Target, the iron-sulfur cluster assembly protein CyaY from Neisseriaceae: MMTESEFLQHSDRLFAHIEDKIDEAGLDFDCRLAGNVLTIEADDGTQIIVNRHTPNQELWIAAKSGGYHFSHQNGAWLATRDGSEFFAVLNQALSAAAGETAEIPPFSG

Starting binder, a 124-residue nanobody: EVQLVESGGGVVQPGRSLRLSCAASGFTFSDYSMHWVRQAPGKGLEWIGNIWLEDITAYNPSLKSLVTISRDDSTNTLYLQMNSLRAEDTAIYYCARPKSPESHGLSVSFLAYWGKGTLVTVSS

A model of the two together, with the target as the first chain:
């Protein structure tokens, strides 16, 4: 288990990674980070929300394609419901929102 | 048992604003994302948006400028503020809850519990 401080530092780096890689790949999304919430918005206004939930030390994704809670397990963020990997789910949501393949590389932190 | 009861509907003139309420009971309200959905006469369900935690919202892009969703966890109440209403906003408005606290899909497909709805008629 990470300490709260480790969780906040790791998730900060993860949020920065997502923003940087969307920009680097030239994907047509606007990212806005406000506190614990990263909002990723397609040019048609479709939203993907990534929230860090500090009390449970979880990352949450909400998207048109579905939503998941993730916990950190053995160096990876895995969905509590079915073990799906965070970036696999995020990339599915990005691709669905874009209407075409839109992917970023996983964060190795 | 999960109960969701909408109120605040009625007949309203075009250009006016209206606030709908949804009273929730039978579950820990603060644990769930809560959603608004509408259905115009002869049309399918249209997802309006949701709110989770006390202030994280997402909206249908086509409605984003017209609506605001809020919640009061101390009174177990969900709200929908609608502004500048038009005739095409005539619909039955439902509040809805997903199956589990972990279900955060931003569409009607993920909603399991529904209120009976409240009718809003926008008419001169």

The site lay across CyaY's β-strands and neighboring loops. From the nanobody's CDR2, Trp52, Leu53 and Ile56 covered a largely hydrophobic patch including target Val37, Ile49, Trp60 and Ala62. From CDR3, Glu102, His104, Leu106 and Phe110 met the target between Trp60 and His69, with Glu102 also reaching target Thr80. Residues are numbered sequentially along each chain, not by an antibody scheme.

All structures and binding effects here were computed, not measured. Each mutant was built on the running best and compared with it.

## Trp52Phe

Relative to the starting design, Trp52Phe was predicted to bind better, and it became the running best. In this CDR2 position, both rings rested against target Ile49, Trp60 and Ala62. The smaller phenyl ring may have fitted more comfortably, but the unchanged contacts did not explain the gain.

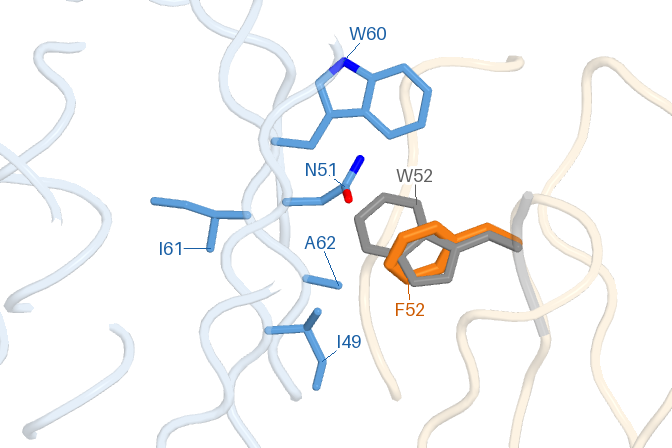
Trp52Phe, with the old side chain in gray, the new one in orange, and target residues including Ile49, Trp60 and Ala62 in blue. Only one of the repeated predictions is pictured each time, with dashes for its possible hydrogen bonds; the text goes by what most predictions agree on, which may be fewer bonds.

## Pro98Gly

When Pro98Gly was introduced, predicted binding improved, and the edit was kept. Neither residue at this CDR3 position had a lasting contact with CyaY. Further along the loop, however, binder Glu102 gained a salt bridge to target Arg81 and recovered its original hydrogen bond to Thr80, while binder His104 settled against target Gly67. Replacing rigid proline with flexible glycine perhaps let the loop adjust to the surface.

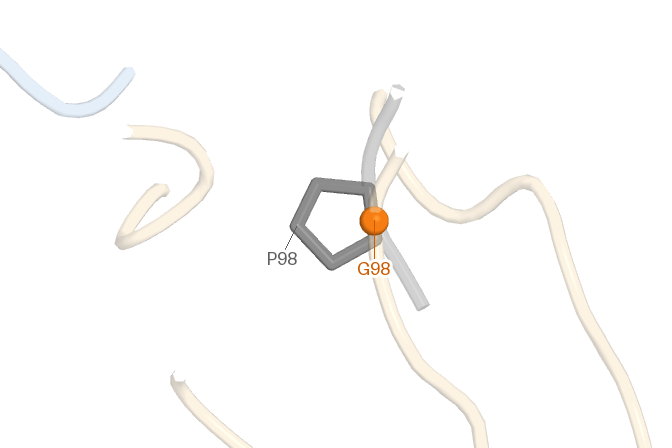
Pro98Gly, with no target residue near enough to be drawn.

## Phe52Trp

Against CyaY, Phe52Trp made for a much worse predicted binder, so phenylalanine stayed. The restored tryptophan touched the same target residues, Ile49, Trp60 and Ala62. The contacts again gave no explanation, but the smaller ring had now been favored with either proline or glycine at binder position 98.

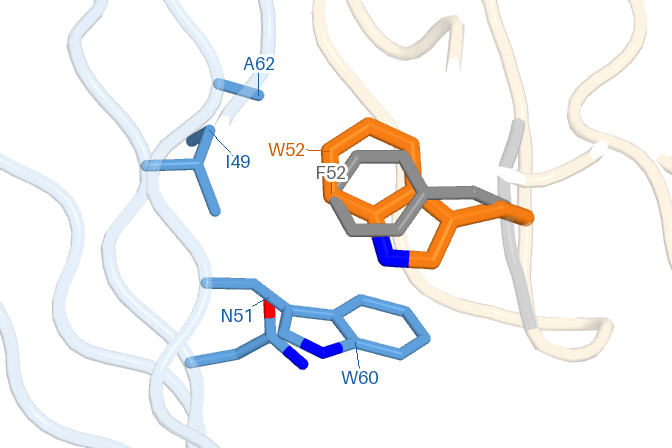
Phe52Trp beside target Ile49, Asn51, Trp60 and Ala62.

## Phe52Leu/Leu106Asp

Phe52Leu/Leu106Asp left the modelled hold on CyaY far looser and was dropped. Binder Leu106, in CDR3, had nestled against target Gln47, Ala62 and Ala63, with a backbone-to-backbone hydrogen bond to Ala63. The mutant could not be placed reliably. Burying a charge beside the alanines may have been costly, as may losing the aromatic ring at binder position 52.

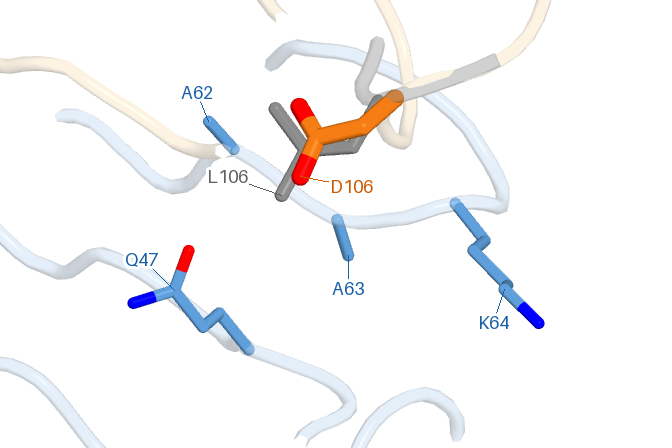
Leu106Asp, overlaid on the earlier pose, near target Gln47, Ala62, Ala63 and Lys64.

## Thr57Ile/Phe110Ile

Thr57Ile/Phe110Ile was predicted to strongly disfavor complex formation, and neither edit was kept. Binder Thr57 had only grazed target Ile49, whereas binder Phe110 had lain against target Ser65 and Gly66. No dependable pose emerged afterward. Branched isoleucine might cover that loop less well than a flat ring, though the two edits were not separated.

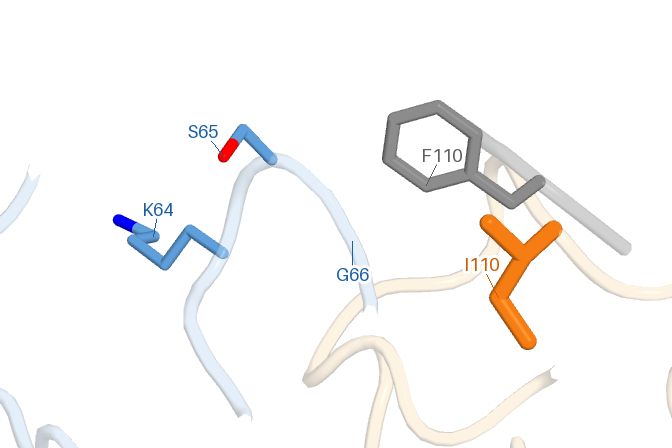
Phe110Ile beside target Lys64, Ser65 and Gly66.

## Glu102Leu

For Glu102Leu, the prediction was much weaker binding than the running best. The binder's glutamate had leaned on target His69, hydrogen-bonded to Thr80 and paired with Arg81. Leucine can supply neither the hydrogen bond nor the charge, which probably explains why this discarded mutant had no convincing pose.

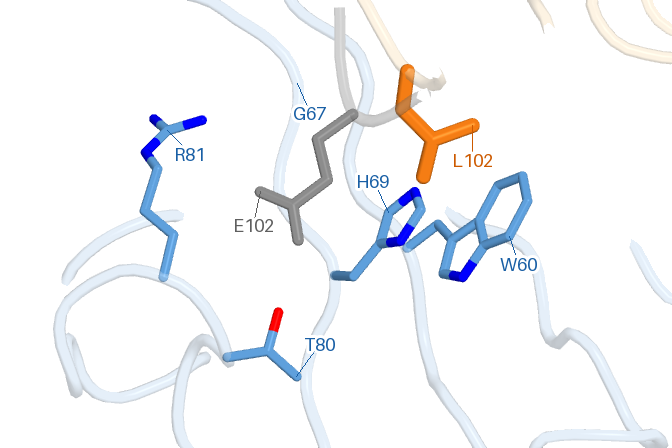
Glu102Leu, superimposed on the earlier pose, near target His69, Thr80 and Arg81.

## Gly105Tyr

Relative to the running best, Gly105Tyr was expected to bind far worse and was set aside. The CDR3 glycine had just brushed target Ala63, Gly66 and Gly67, and the mutant's placement was uncertain. Light contact need not mean spare room: tyrosine may have crowded the target or disturbed a backbone shape that suited glycine.

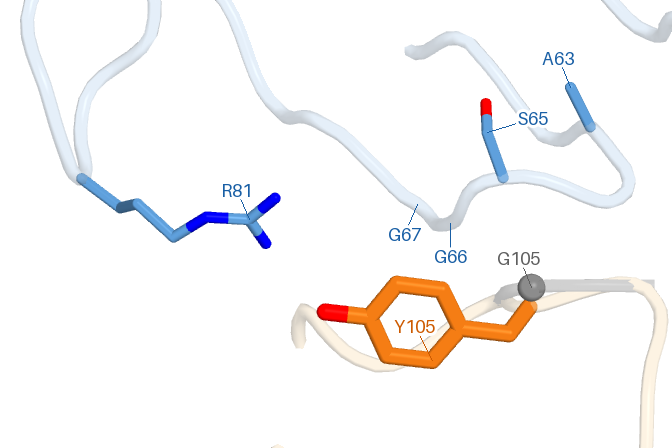
Gly105Tyr, placed on the earlier pose, near target Ala63, Gly66 and Gly67.

## Leu106Tyr

When Leu106Tyr was introduced into the running best, computed binding weakened sharply, so leucine stayed. Its packing against target Gln47, Ala62 and Ala63 gave way to an unresolved interface. A longer, stiffer side chain could have held the binder's backbone too far from target Ala63 to hydrogen-bond.

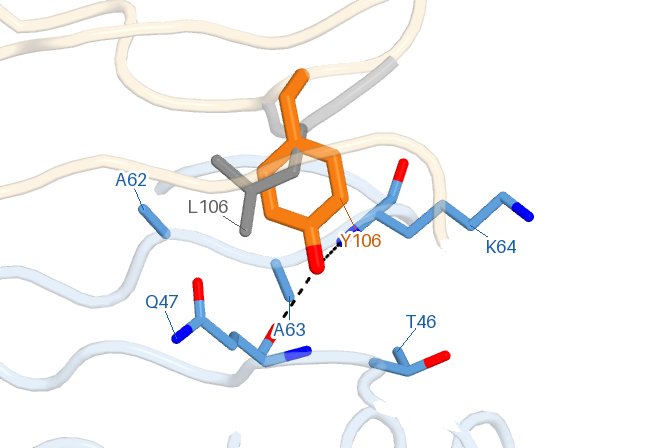
Leu106Tyr with target Thr46, Gln47, Ala62, Ala63 and Lys64.

## Ile56His

Ile56His made for a far poorer binder in the predictions and was not kept. In CDR2, isoleucine had sat against target Val37 and Asn51, while the histidine mutant found no clear position. A polar ring was plausibly a poor substitute for a branched hydrocarbon next to valine.

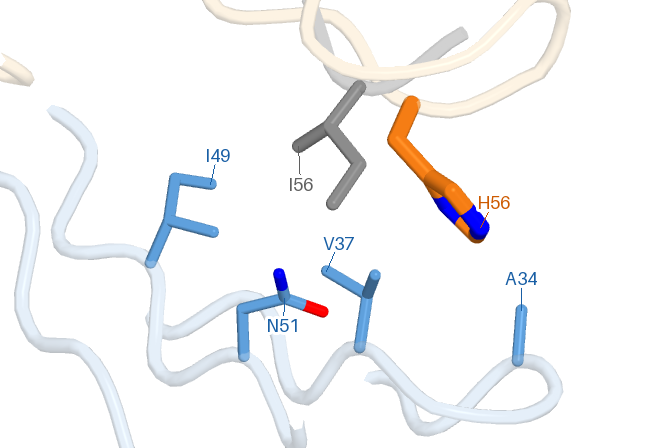
Ile56His near target Ala34, Val37, Ile49 and Asn51.

## Glu102Asn/Leu106Phe

Glu102Asn/Leu106Phe greatly loosened the nanobody's predicted grip, and the running best stood. Asparagine removed the charge that had paired with target Arg81, and phenylalanine added bulk where leucine had met target Ala62 and Ala63. Either edit could account for the lack of a trustworthy pose.

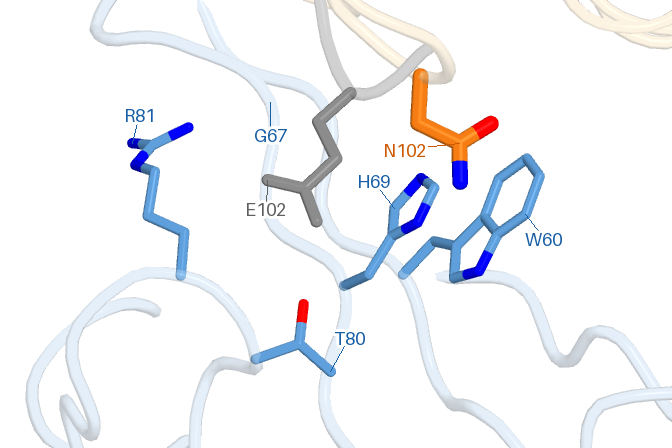
Glu102Asn, overlaid on the earlier pose, with target His69, Thr80 and Arg81.

## Leu106Ile

Leu106Ile was computed to heavily disfavor complex formation and was dropped. Although isoleucine matches leucine in size and is also hydrophobic, no reliable arrangement replaced the old contacts with target Gln47, Ala62 and Ala63. Isoleucine branches closer to the backbone, so it may have interfered with the main-chain pairing to target Ala63.

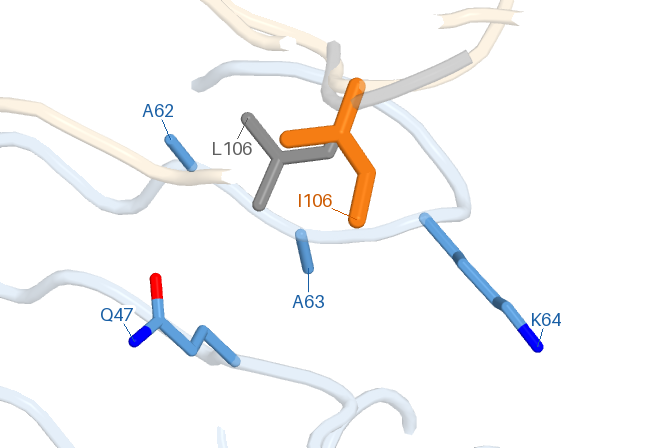
Leu106Ile beside target Gln47, Ala62, Ala63 and Lys64.

## Leu106Trp

For Leu106Trp, the computed verdict was a large loss of binding, and leucine was retained. Its snug position by target Gln47, Ala62 and Ala63 had no credible counterpart in the mutant. The indole was probably too bulky, although the isoleucine result suggested that shape mattered as well as size.

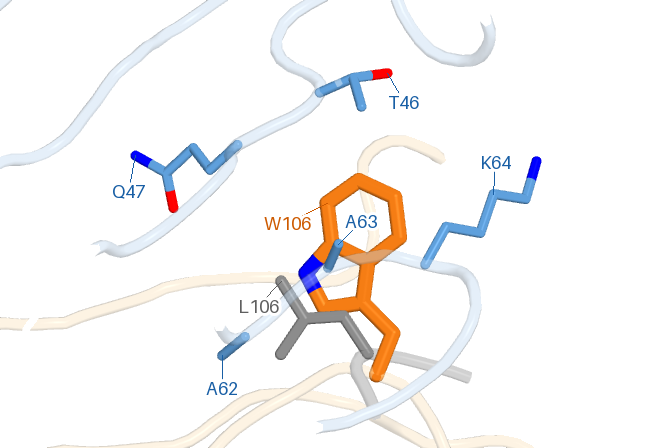
Leu106Trp near target Thr46, Gln47, Ala62, Ala63 and Lys64.

## Ala58Ser/Glu102Ala

Compared with the running best, Ala58Ser/Glu102Ala was predicted to bind much worse and went no further. Binder Ala58 had made only glancing contact with target Gln47 and Ile49, and the mutant had no well-defined pose. Losing the glutamate's links to target Thr80 and Arg81 seemed the likelier cause, given Glu102Leu, but serine may have contributed.

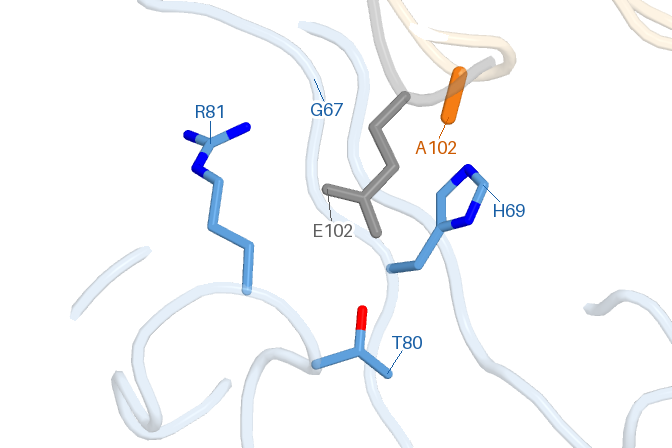
Glu102Ala, set onto the earlier pose, near target Gly67, His69, Thr80 and Arg81.

## Ser100Asp/Phe110His

When Ser100Asp/Phe110His was introduced, predicted binding improved greatly, and this mutant became the running best. Binder Ser100 had had no consistent partner, but Asp100 formed a salt bridge with target Arg81, joining binder Glu102 at that positive charge. Binder His110 traded phenylalanine's packing against target Ser65 and Gly66 for a hydrogen bond to the Ser65 backbone. Meanwhile, binder Phe52 lost touch with target Ile49.

Both CDR3 edits offered a polar partner to a target loop, which may explain the gain. Neither was tried alone, so the credit belongs to the pair.

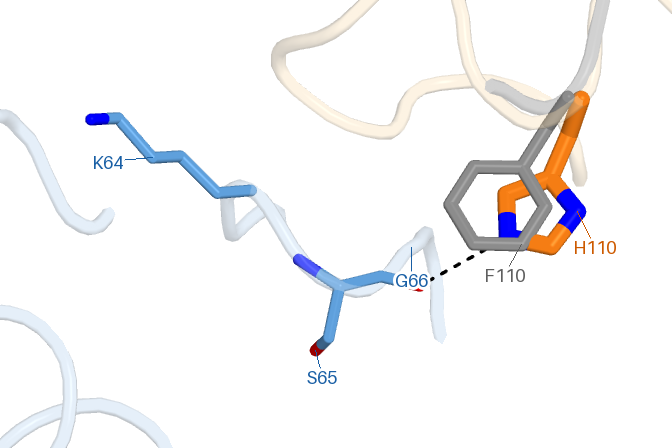
Phe110His beside target Lys64, Ser65 and Gly66.

## Phe52Thr/Leu106Phe

Against CyaY, Phe52Thr/Leu106Phe made for a much worse modelled binder and was discarded. Binder Phe52 had covered target Trp60 and Ala62, with binder Leu106 also meeting Ala62, but the mutant could not be positioned with confidence. Small, polar threonine may have left a gap, while phenylalanine may have fitted as poorly as the other replacements for leucine.

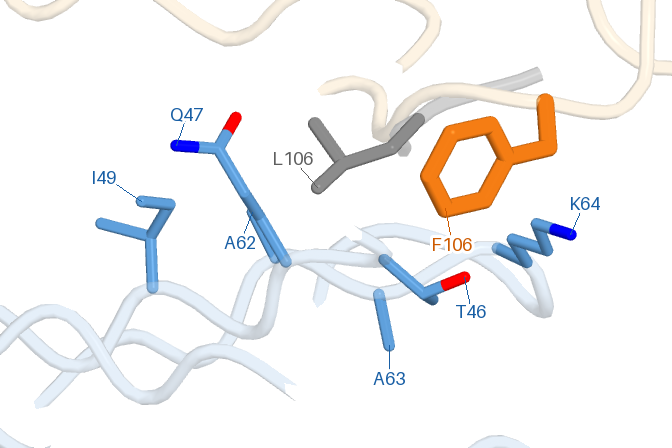
Leu106Phe, superimposed on the earlier pose, near target Gln47, Ile49, Ala62 and Ala63.

## Leu53Trp/Glu102Trp

Leu53Trp/Glu102Trp left the expected hold on the target far looser, so neither edit was carried forward. Binder Leu53 had touched target His53 and Trp60, and binder Glu102 had lain against target His69 and Arg81, salt-bridging the latter. No settled pose followed. The added bulk, the lost charge or both could have been responsible.

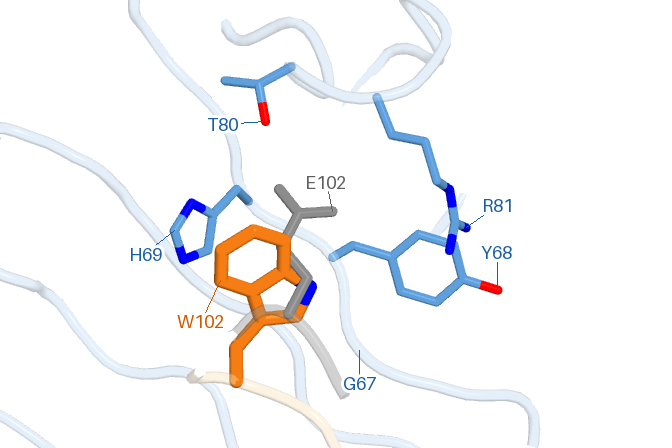
Glu102Trp with target Gly67, Tyr68, His69, Thr80 and Arg81.

## Gly98Glu/His110Phe

Gly98Glu/His110Phe was predicted to make complex formation much less favorable and was dropped. Binder Phe110 returned to packing against target Ser65 and Gly66, giving up the hydrogen bond, while Glu98, like glycine, had no stable target contact.

Elsewhere, binder Asp100 and Glu102 both lost their salt bridges to target Arg81. Binder Leu53 also parted from target His53, although binder Leu106 picked up target Lys64. Glutamate may have reshaped CDR3, but its effect could not be separated from the loss of histidine.

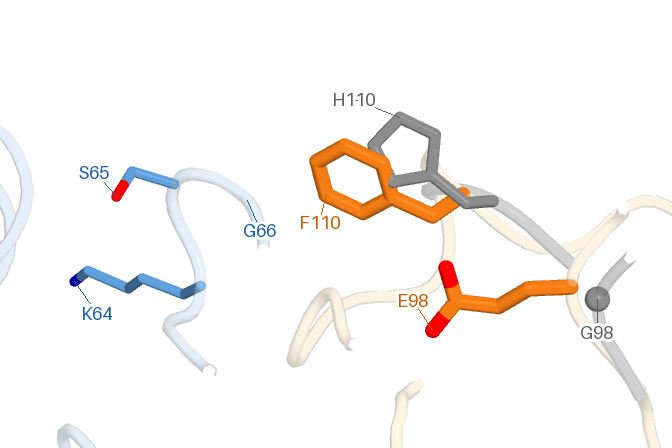
Gly98Glu/His110Phe with target Lys64, Ser65 and Gly66.

## His104Glu

For His104Glu, the prediction was far weaker binding, and histidine stayed. Its ring had sat among target Trp60, Ala62, Gly67 and His69, hydrogen-bonding to His69, whereas glutamate kept only Trp60. In CDR2, binder Phe52 also lost target Trp60, binder Leu53 lost target His53, and binder Ile56 lost target Asn51. Such widespread losses suggested that the histidine helped seat both loops.

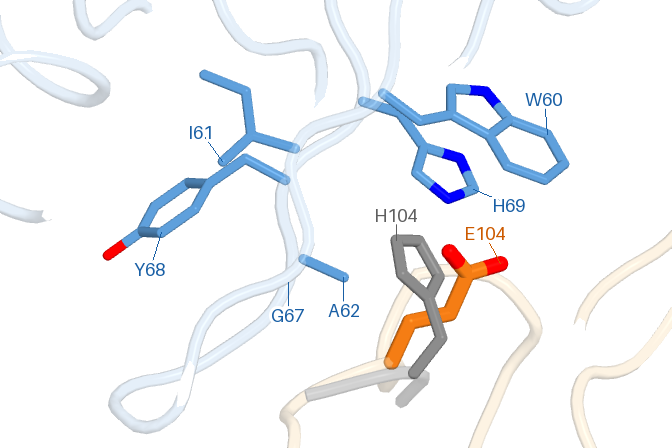
His104Glu near target Trp60, Ala62, Gly67 and His69.

## Tyr59Arg

Relative to the running best, Tyr59Arg was predicted to bind worse and was not kept. This CDR2 tyrosine had used its backbone to hydrogen-bond with target Gln47, which arginine only skimmed. Because arginine has the same backbone groups, the tyrosine side chain may have helped hold them in position.

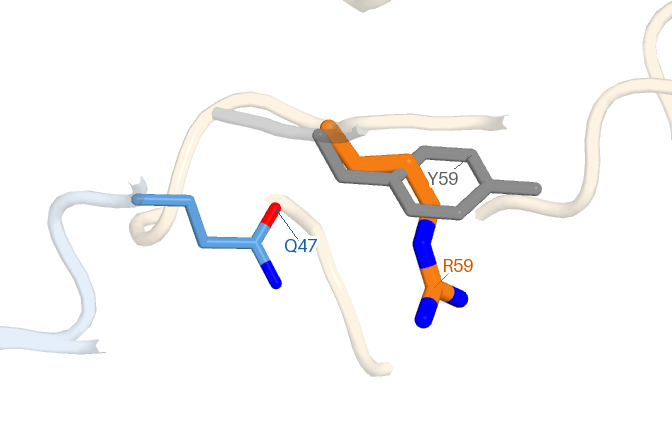
Tyr59Arg beside target Gln47.

## What CyaY wants from a binder

The best design overall carried Trp52Phe/Pro98Gly/Ser100Asp/Phe110His. It was predicted to bind far better than the starting nanobody, with a confidently modelled interface.

Final sequence: EVQLVESGGGVVQPGRSLRLSCAASGFTFSDYSMHWVRQAPGKGLEWIGNIFLEDITAYNPSLKSLVTISRDDSTNTLYLQMNSLRAEDTAIYYCARGKDPESHGLSVSHLAYWGKGTLVTVSS

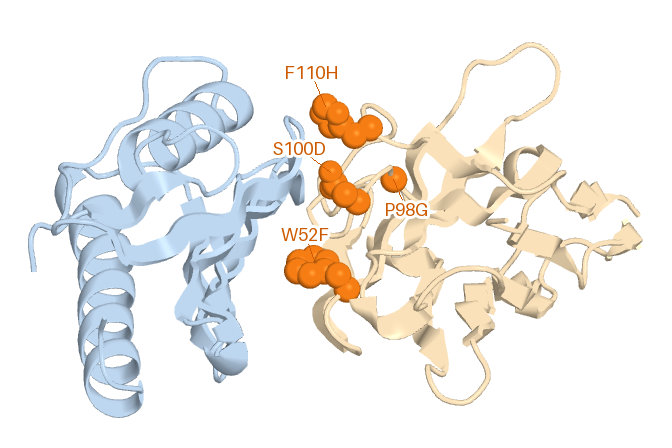
The whole final complex, with the target in pale blue, the binder in pale orange, and side chains that differ from the start as orange spheres.

Over the target's strands, the predictions favored closely fitted hydrophobic side chains: binder Phe52 and Leu53 on target Trp60, binder Ile56 on target Val37, and binder Leu106 on target Ala62 and Ala63. Binder His104 added a ring that could both pack and hydrogen-bond to target His69, and binder Tyr59 was preferred to arginine beside target Gln47.

At the target's loops, they favored polar partners: acidic binder Asp100 and Glu102 for target Arg81, and binder His110 for the backbone of target Ser65, with Asp100 and His110 supported as a pair. Binder Gly98 appeared to help indirectly, through loop shape. Binder Pro61, Lys64 and Ser107 also met target Gly45, Glu41 and Lys64, respectively, but were never varied.

On the binder, the predictions argued against tryptophan at 52, histidine at 56, removing the acid at 102, placing one at 104, and adding bulk at 105. They also favored leaving Leu106 alone, since even isoleucine brought a large computed loss.